The target is a bacterial HTH marR-type domain-containing protein.

Target sequence: MPEQREILNANEIRKFTNELTYRRYLMNKGKIQELFRKMTLQEYIALYTIESERENSPNNNGRTYLKDLSEKMQLTIRQTSKMVEKLKDRGLVLWSYEGSGSEGTYVTVTETGQKLFKGQEMILREYYGKVINKFGKDNLIMLLKMMKQLDNLMCSEIKGMREVDSYGRADEADE

Starting minibinder: DDDDEIIFGFTKSDIKEILKELLDLLEDMVKNNPDNKKLKQFYQFVKEKAEKGEIENFPIFVFKAFDLFFEVQIEYLQS

Backbone model:
């Protein structure tokens, strides 16, 4: 159990990198799209999702079913199928069937797809490293200290408001 | 060897200073948000990586912490 948990944690840097990217896929696609040169942001998130299921879903034998991919990417089944077909045509995924119908359809990433995904992932990591480098150590440390101060203030002010509100309702009645 | 290694333009000593401040921030955020499992797991992960000297990807730790910080600020206002 601890060794299996430690092995899973070894991939957490990839997870965190791609959670940042996934958030941008859902909310703000503009500026980050300039970092995607070999595939679209949508295609990248698709490959990330499929690889994440391969590593984290032993019950599915590392298989990502079309229905699951559709749900995670917030696309219709038809939109998902169209996207997967494009990835298959580029040789980045294999589209396979187990049984019949769309519920038996699953997707896996090819070696070529893994290589392209890792290349794009490296570009993203280098971007974050470059930004931190240009921002600088002293500025970063100052920012982290100020964020800590701000978090503590926001938390304590909310606690203070709840205490005053519980007691202060009597004060408002006196007006 | 260790002090001469440069990671994204930072020495190991620089990164240790940055990670110390990052962990101080995360520790307080965890204390202020005890029910947030995702935050606690991330804090423990960064702490473990810093202790093991596995710091090559420290910029990812920083930006993930920023992401969680803003999530937490939003939760304060929504609760």
């Amino acid at each position: 159990m601890p060794e299996q948990r430690e092995i899973l944690n070894a991939n957490e840097i990839r997870k965190f990198t791609n959670e940042l990217t996934y958030r941008r896929y859902l909310m703000n696609k503009g500026k980050i799209q300039e970092l995607f040169r070999k595939m679209t942001l949508q295609e990248y998130i698709a490959l990330y999702t499929i690889e994440s299921e391969r590593e984290n879903s032993p019950n599915n034998n590392g298989r990502t079913y079309l229905k699951d991919l559709s749900e995670k990417m917030q696309l219709t089944i038809r939109q998902t199928s169209k996207m997967v077909e494009k990835l298959k045509d580029r040789g980045l995924v294999l589209w396979s069937y187990e049984g019949s119908g769309s519920e038996g359809t699953y997707v896996t990433v090819t070696e070529t797809g893994q290589k392209l995904f890792k290349g794009q992932e490296m570009i993203l990591r280098e971007y974050y490293g470059k930004v931190i480098n240009k921002f600088g150590k002293d500025n970063l440390i100052m920012l982290l200290k100020m964020m800590k101060q701000l978090d503590n203030l926001m938390c304590s002010e909310i606690k203070g408001m709840r205490e005053v509100d519980s007691y202060g309702r009597a004060d408002e009645a006196d007006e | 060897d260790d002090d001469d290694e440069i990671i994204f333009g930072f020495t190991k000593s620089d990164i240790k200073e940055i990670l110390k401040e990052l962990l101080d921030l995360l520790e307080d955020m965890v204390k202020n948000n005890p029910d947030n499992k995702k935050l606690k797991q991330f804090y423990q992960f960064v702490k473990e990586k810093a202790e093991k000297g596995e710091i090559e990807n420290f910029p990812i730790f920083v930006f993930k912490a920023f992401d969680l910080f803003f999530e937490v600020q939003i939760e304060y206002l929504q609760s």

All structures and all gains or losses in binding described here are computed predictions, untested by experiment.

## Design 1

The first replacements in the binder are D14E/I15V/K64R/Y76R. D14 and K64 form salt bridges with target K137 and E19, I15 has no lasting contact, and Y76 hydrogen-bonds to target D151.

Predicted binding is about the same, so the starting design stays. R76 gains a salt bridge to target D151 while positions 14 and 64 lose theirs, so the effects may cancel.

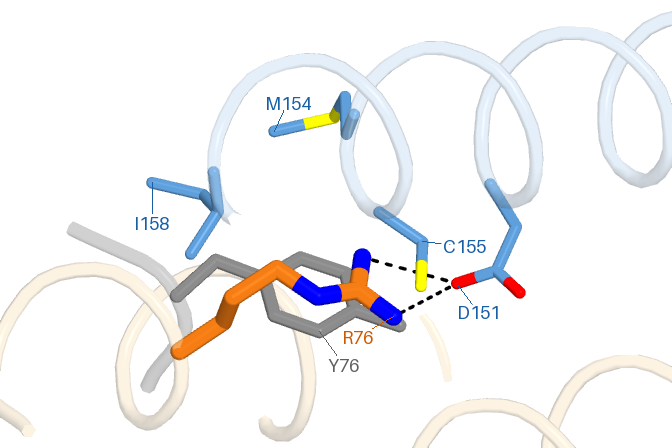
Y76R beside target D151, M154, C155 and I158, with the old side chain gray, the new one orange and target residues blue. Each close-up shows one of several predicted models, with close polar atoms joined by dashes; only those that persist from model to model count as bonds in the text.

## Design 2

Next comes G9T/F45W/F66E. Binder G9 grazes target N133, F45 rests on target E12 and F16, and F66 lies against target L143 and M147.

This design is predicted to bind worse and is dropped. W45 finds no stable partner, and E66 only brushes target M147. Placing a charge against that hydrophobic patch is a likely cost.

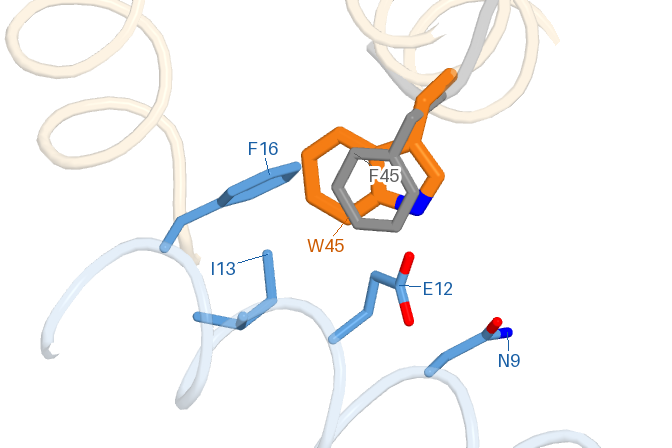
F45W with target N9, E12, I13 and F16.

## Design 3

In E21Y/N57D/K64Y, the outgoing E21 touches target I141, L144 and K145, N57 touches target I13, and K64 pairs with target E19.

The result is superior by the score and becomes the best design so far. Y21 keeps the same neighbors, and D57 bridges to target R125 despite the like charge of nearby E121. Y64 packs against target L41, Y44 and L124 and hydrogen-bonds to the M39 backbone, plausibly using both its ring and its hydroxyl. Binder helix 2 now meets the target around L41 and Y44.

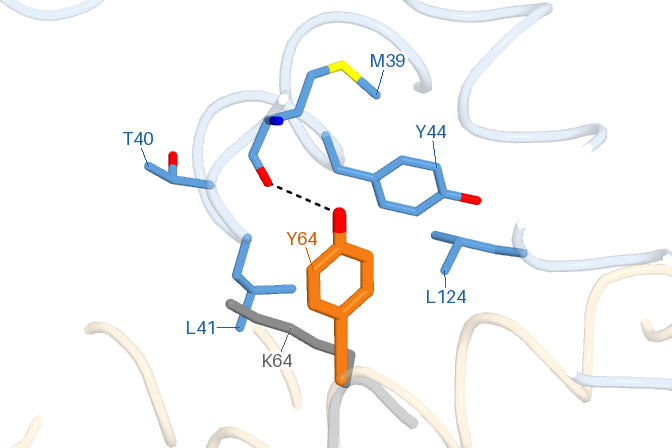
K64Y among target M39, T40, L41, Y44 and L124.

## Design 4

F42L/I60F/Y64L changes three neighboring contacts. Binder F42 touches target L41, I60 sits among target Y44, E121, L124 and R125, and Y64 bonds to the target backbone at M39.

Weaker binding is predicted, and Design 3 stays. L42 loses contact, F60 trades target E121 and R125 for F36, and L64 keeps only target L41. Leucine has no hydroxyl for the backbone bond, which may contribute.

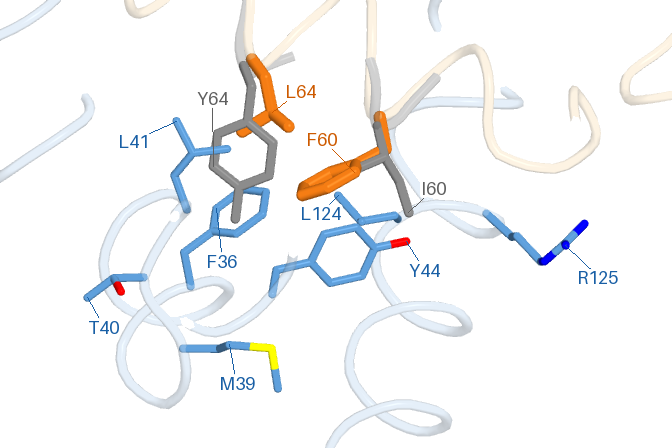
I60F/Y64L near target F36, M39, L41, Y44 and L124.

## Design 5

With E17D/K38Y/Y76F, the binder residues replaced are E17, paired with target K137; K38, against target L41; and Y76, hydrogen-bonded to target D151.

The score hardly moves, and nothing is carried forward. D17 retains the salt bridge, Y38 meets target Q42, and F76 touches target M154 and I158 without the hydrogen bond. That bond seems dispensable, unless new contacts from binder helix 2 compensate.

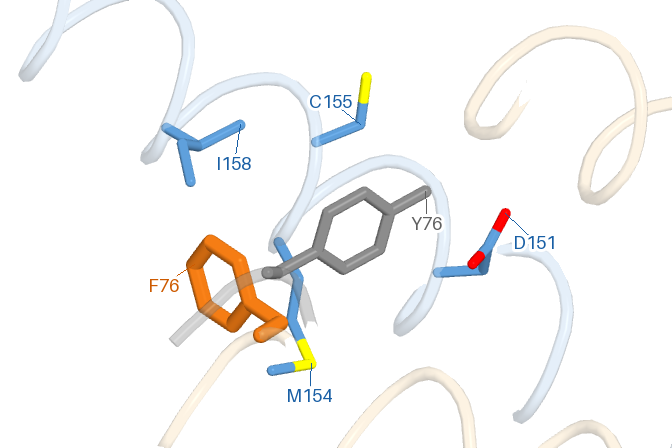
Y76F beside target D151, M154, C155 and I158.

## Design 6

F10Y/I18V/L25Q alters a hydrophobic strip of the binder. F10 contacts target I132, N133 and K137; I18, target K137, L140 and I141; and L25, target M147 and K148.

The design is inferior by the score and is set aside. Y10 adds hydrogen bonds to the target backbone, but V18 loses target K137, Q25 loses target M147, and the binder shifts. Reduced nonpolar packing may outweigh the new bonds.

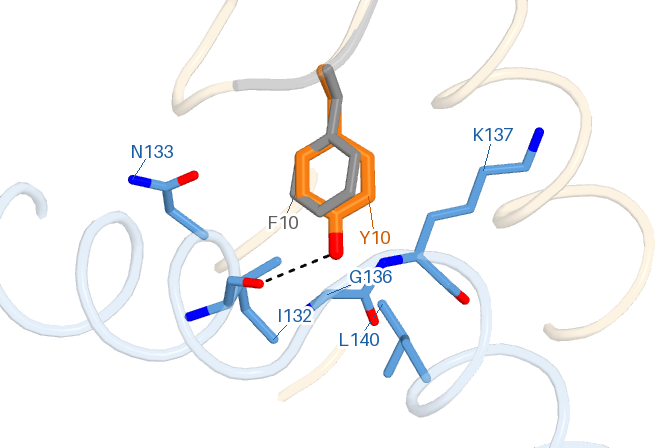
F10Y near target I132, N133, K137 and L140.

## Design 7

Here the replacements are F42Q/D67T/Q73N. Binder F42 leans on target L41, D67 pairs with target R24, and Q73 hydrogen-bonds to target D151.

This combination is predicted to bind worse, leaving Design 3 in place. Q42 and T67 have no steady partners, and N73 touches target M154 instead of bonding to D151. The shorter polar side chains probably cannot reach their former partners.

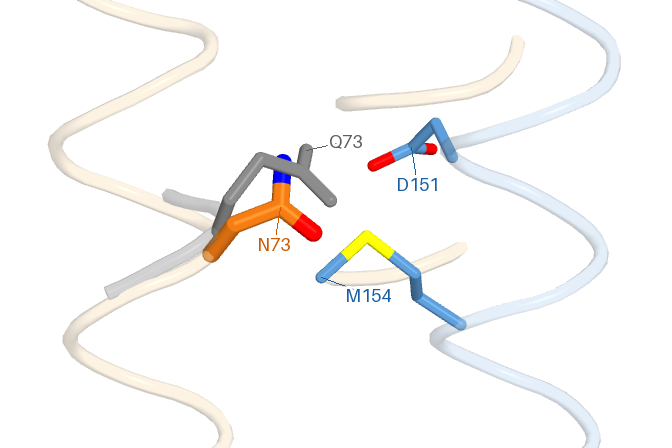
Q73N with target D151 and M154.

## Design 8

Y21A/Y76R/S79Q follows. Binder Y21 covers target I141, L144 and K145, while Y76 and S79 hydrogen-bond to target D151 and R162, respectively.

It is predicted to bind better, and all three replacements are kept. A21 still touches target I141 and L144, Q79 only skims target R162, and R76 forms a salt bridge with target D151. That charge pairing may help, but Y76R also appeared in the neutral Design 1, so it cannot take the credit alone.

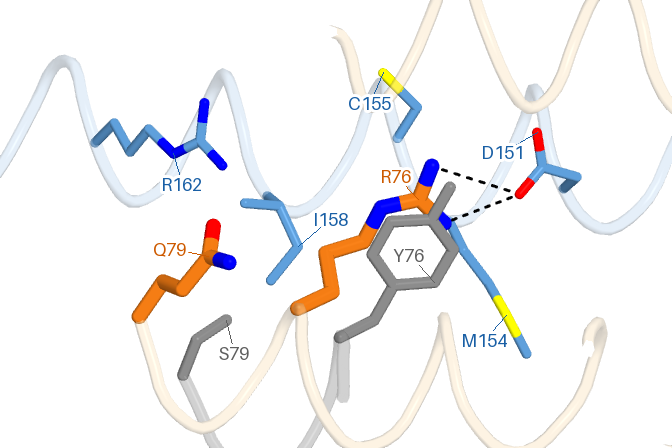
Y76R/S79Q alongside target D151, C155 and R162.

## Design 9

In F10H/D14Q/D24W, binder F10 starts against target I132, N133 and K137, D14 pairs with target K137, and D24 scarcely reaches target K148.

Predicted binding is far worse, so Design 8 stays. H10 hydrogen-bonds to the backbone of target K137 and W24 packs against target K148, but Q14 makes no salt bridge. Losing that charge and the more hydrophobic ring at position 10 could both matter.

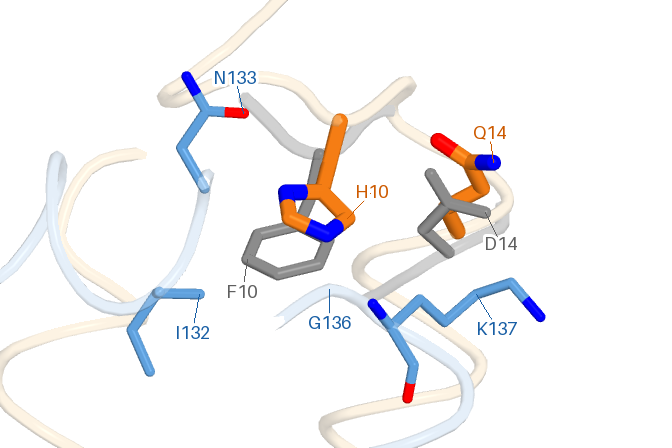
F10H/D14Q near target I132, N133 and K137.

## Design 10

F10W/D24E/F61I revisits binder F10, beside target I132, and D24, at the fringe of target K148. Binder F61 rests on target Y44.

By the score this design is inferior, and it is discarded. W10 adds contact with target G136 and E24 remains peripheral, while I61 loses its contact. Binder D57 also loses its bridge to target R125, so losses elsewhere may outweigh the larger ring's reach.

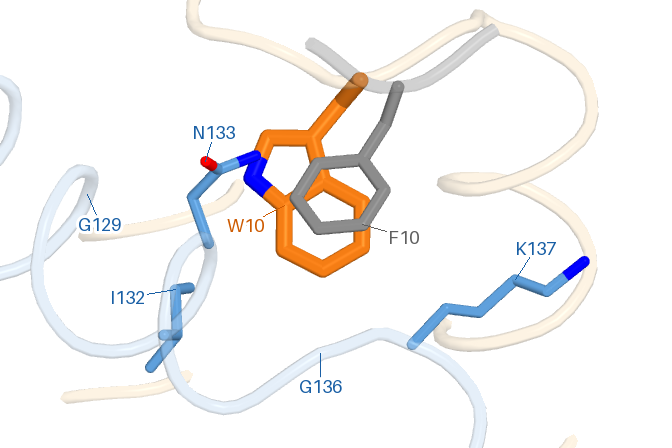
F10W with target G129, I132, N133, G136 and K137.

## Design 11

The next set is A21Y/N32S/K40A/L68M. Binder A21 touches target I141 and L144, N32 hydrogen-bonds to target D151 and N152, K40 grazes target Q74, and L68 meets target L41.

The variant is predicted to bind worse and is not kept. Y21 regains target K145, and A40 and M68 change little, but S32 loses both hydrogen bonds. Serine's shorter reach is a plausible cause.

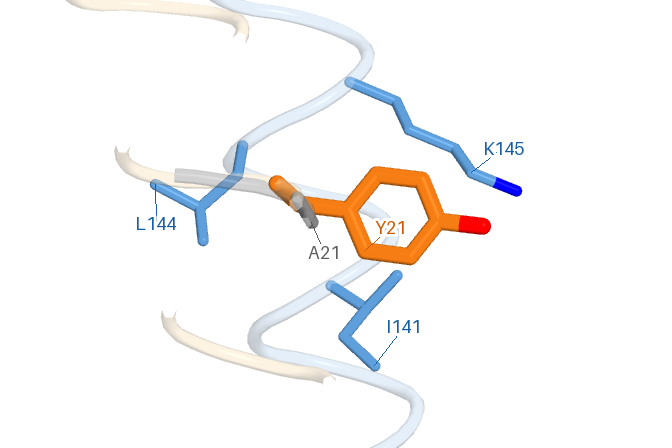
A21Y beside target I141, L144 and K145.

## Design 12

F42Y/K49E/E56R/F63M replaces binder residues that touch target L41, Y48, R125 (faintly) and Y128, respectively.

No real change in binding is predicted, and Design 8 remains the best so far. Y42 and M63 preserve the old contacts, with M63 adding target K38 and L124. E49 bridges to target K72, a gain perhaps offset by placing R56 near the positive target R125.

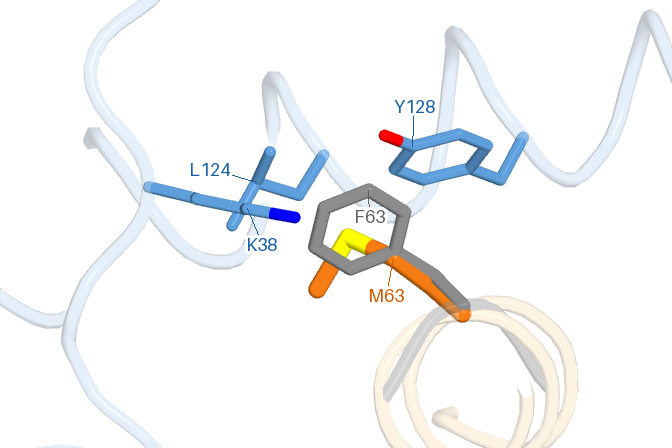
F63M among target K38, L124 and Y128.

## Design 13

Now come D14E/L25I/Q41A/Q78K. Binder D14 pairs with target K137, L25 contacts target M147 and K148, Q41 touches target I45 and bonds to the M73 backbone, and Q78 has no steady partner.

Better binding is predicted, making this the best design so far. E14 touches target K137 without a salt bridge, I25 keeps its neighbors, and K78 stays free. A41 meets target M73 and Q74, while binder K38, K40 and F42 gain contacts. The small alanine may let helix 2 settle closer, though its effect is not isolated.

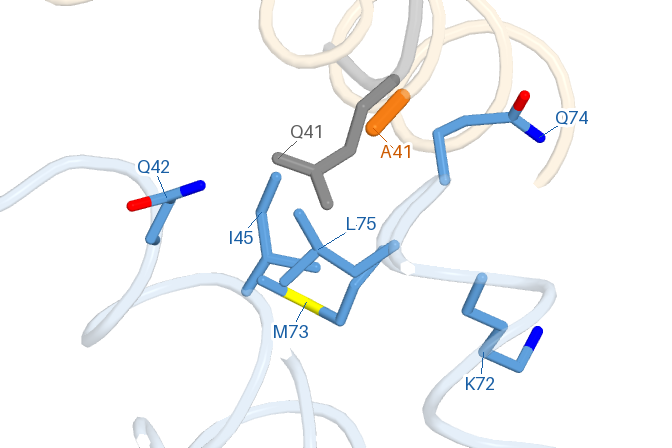
Q41A near target I45, M73 and Q74.

## Design 14

A21G/D24S/A41G changes binder A21, against target I141 and L144; D24, just reaching target K148; and A41, against target M73 and Q74.

The design is far inferior by the score and is dropped. S24 hydrogen-bonds to target K148, but both glycines lose nearly all contact. Glycine removes the packing methyl group and tends to destabilize helices, either of which could hurt.

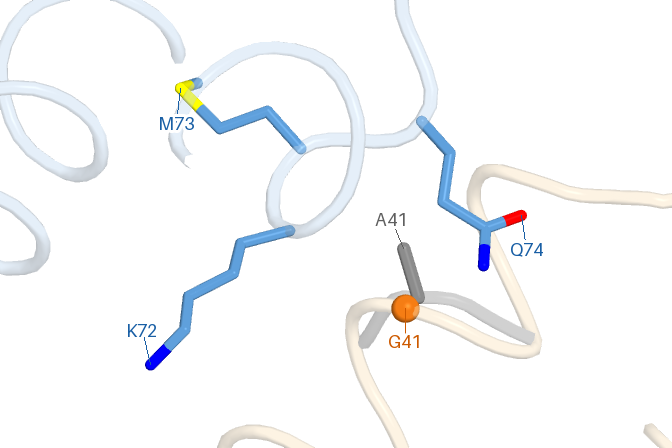
A41G with target K72, M73 and Q74.

## Design 15

In I25L/F42H/F63M/F66M, binder I25 begins on target M147 and K148. The three phenylalanines touch target L41 and I45, Y128 and I132, and L143 and M147, respectively.

Much weaker binding is predicted, so Design 13 stays. The binder shifts, H42 moves to target F16, and M63 loses target I132; L25 and M66 keep their neighbors. Since L25 and M63 were tolerated earlier, H42 and M66 are the likelier causes.

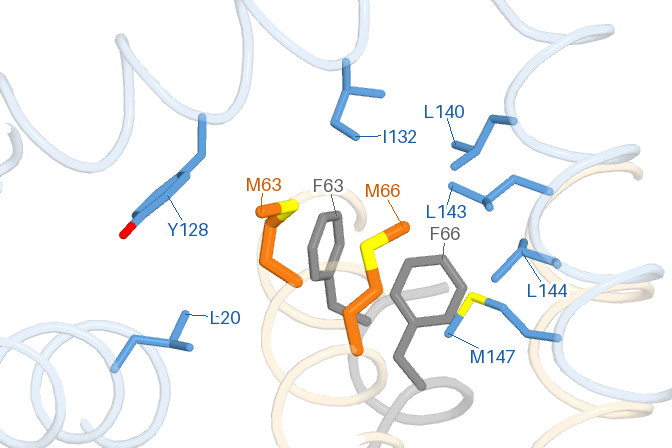
F66M/F63M near target Y128, I132, L143 and M147.

## Design 16

D24Q/K38F/E48D replaces binder D24, at the edge of target K148; K38, against target L41 and Q42; and E48, paired with target K72.

This design is predicted to bind far worse and is set aside. Q24 stays peripheral and F38 adds target I45, but D48 loses the salt bridge, and binder K40 and Q44 lose target Q74. A bulkier ring and shorter acid may together unseat helix 2.

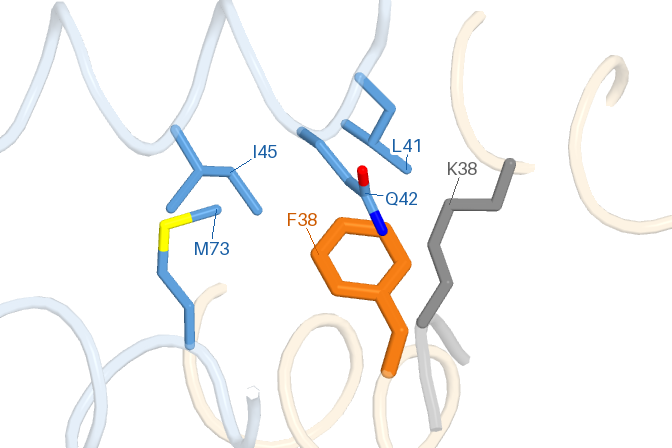
K38F among target L41, Q42, I45 and M73.

## Design 17

With F8L/A21S/E54Q, the outgoing F8 touches target R125, E126 and G129 and makes a backbone bond to target N133. Binder A21 touches target I141 and L144, and E54 hydrogen-bonds to target Y48.

The score is essentially level, and the replacements are not kept. L8 retains only target R125 and E126, S21 retains target I141, and Q54 barely reaches target Y48. The lost contacts apparently contribute little.

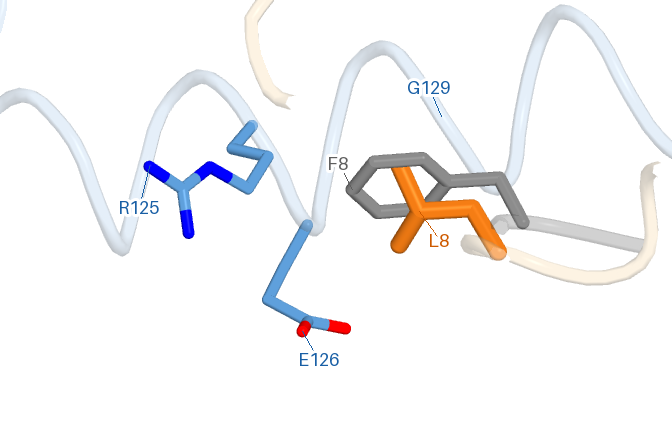
F8L beside target R125, E126 and G129.

## What the predictions favor

Design 13 is the best overall and is predicted to bind far better than the start. It carries D14E/E21A/L25I/Q41A/N57D/K64Y/Y76R/Q78K/S79Q.

Final sequence: DDDDEIIFGFTKSEIKEILKALLDILEDMVKNNPDNKKLKAFYQFVKEKAEKGEIEDFPIFVFYAFDLFFEVQIERLKQ

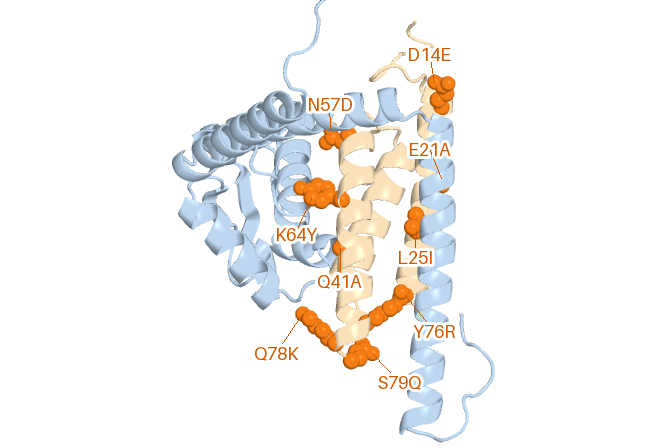
The final complex, with the target pale blue, the binder pale orange and side chains that differ from the start shown as orange spheres.

Because replacements came in groups, preferences at single positions are inferences. The predictions favor hydrophobic binder residues at F10, I18, I25, F63 and F66, covering the target from Y128 to M147. A second patch, around target L41, Y44 and I45, suits binder F42, I60, F61 and Y64, whose hydroxyl also reaches the target backbone. Alanine suits binder positions 21 and 41.

Around these patches, the predictions favor acids at binder 17, 48 and 57, facing target K137, K72 and R125. Target D151 is well served by binder N32, Q73 and R76.

The changes to avoid are glycine at the binder's helical contacts, charged or strongly polar residues on the hydrophobic patches, and shortening the polar side chains at 32, 48 and 73. Every design that replaces binder F10 or F66 is predicted to bind worse, and an extra hydrogen bond or larger ring does not by itself ensure a predicted gain.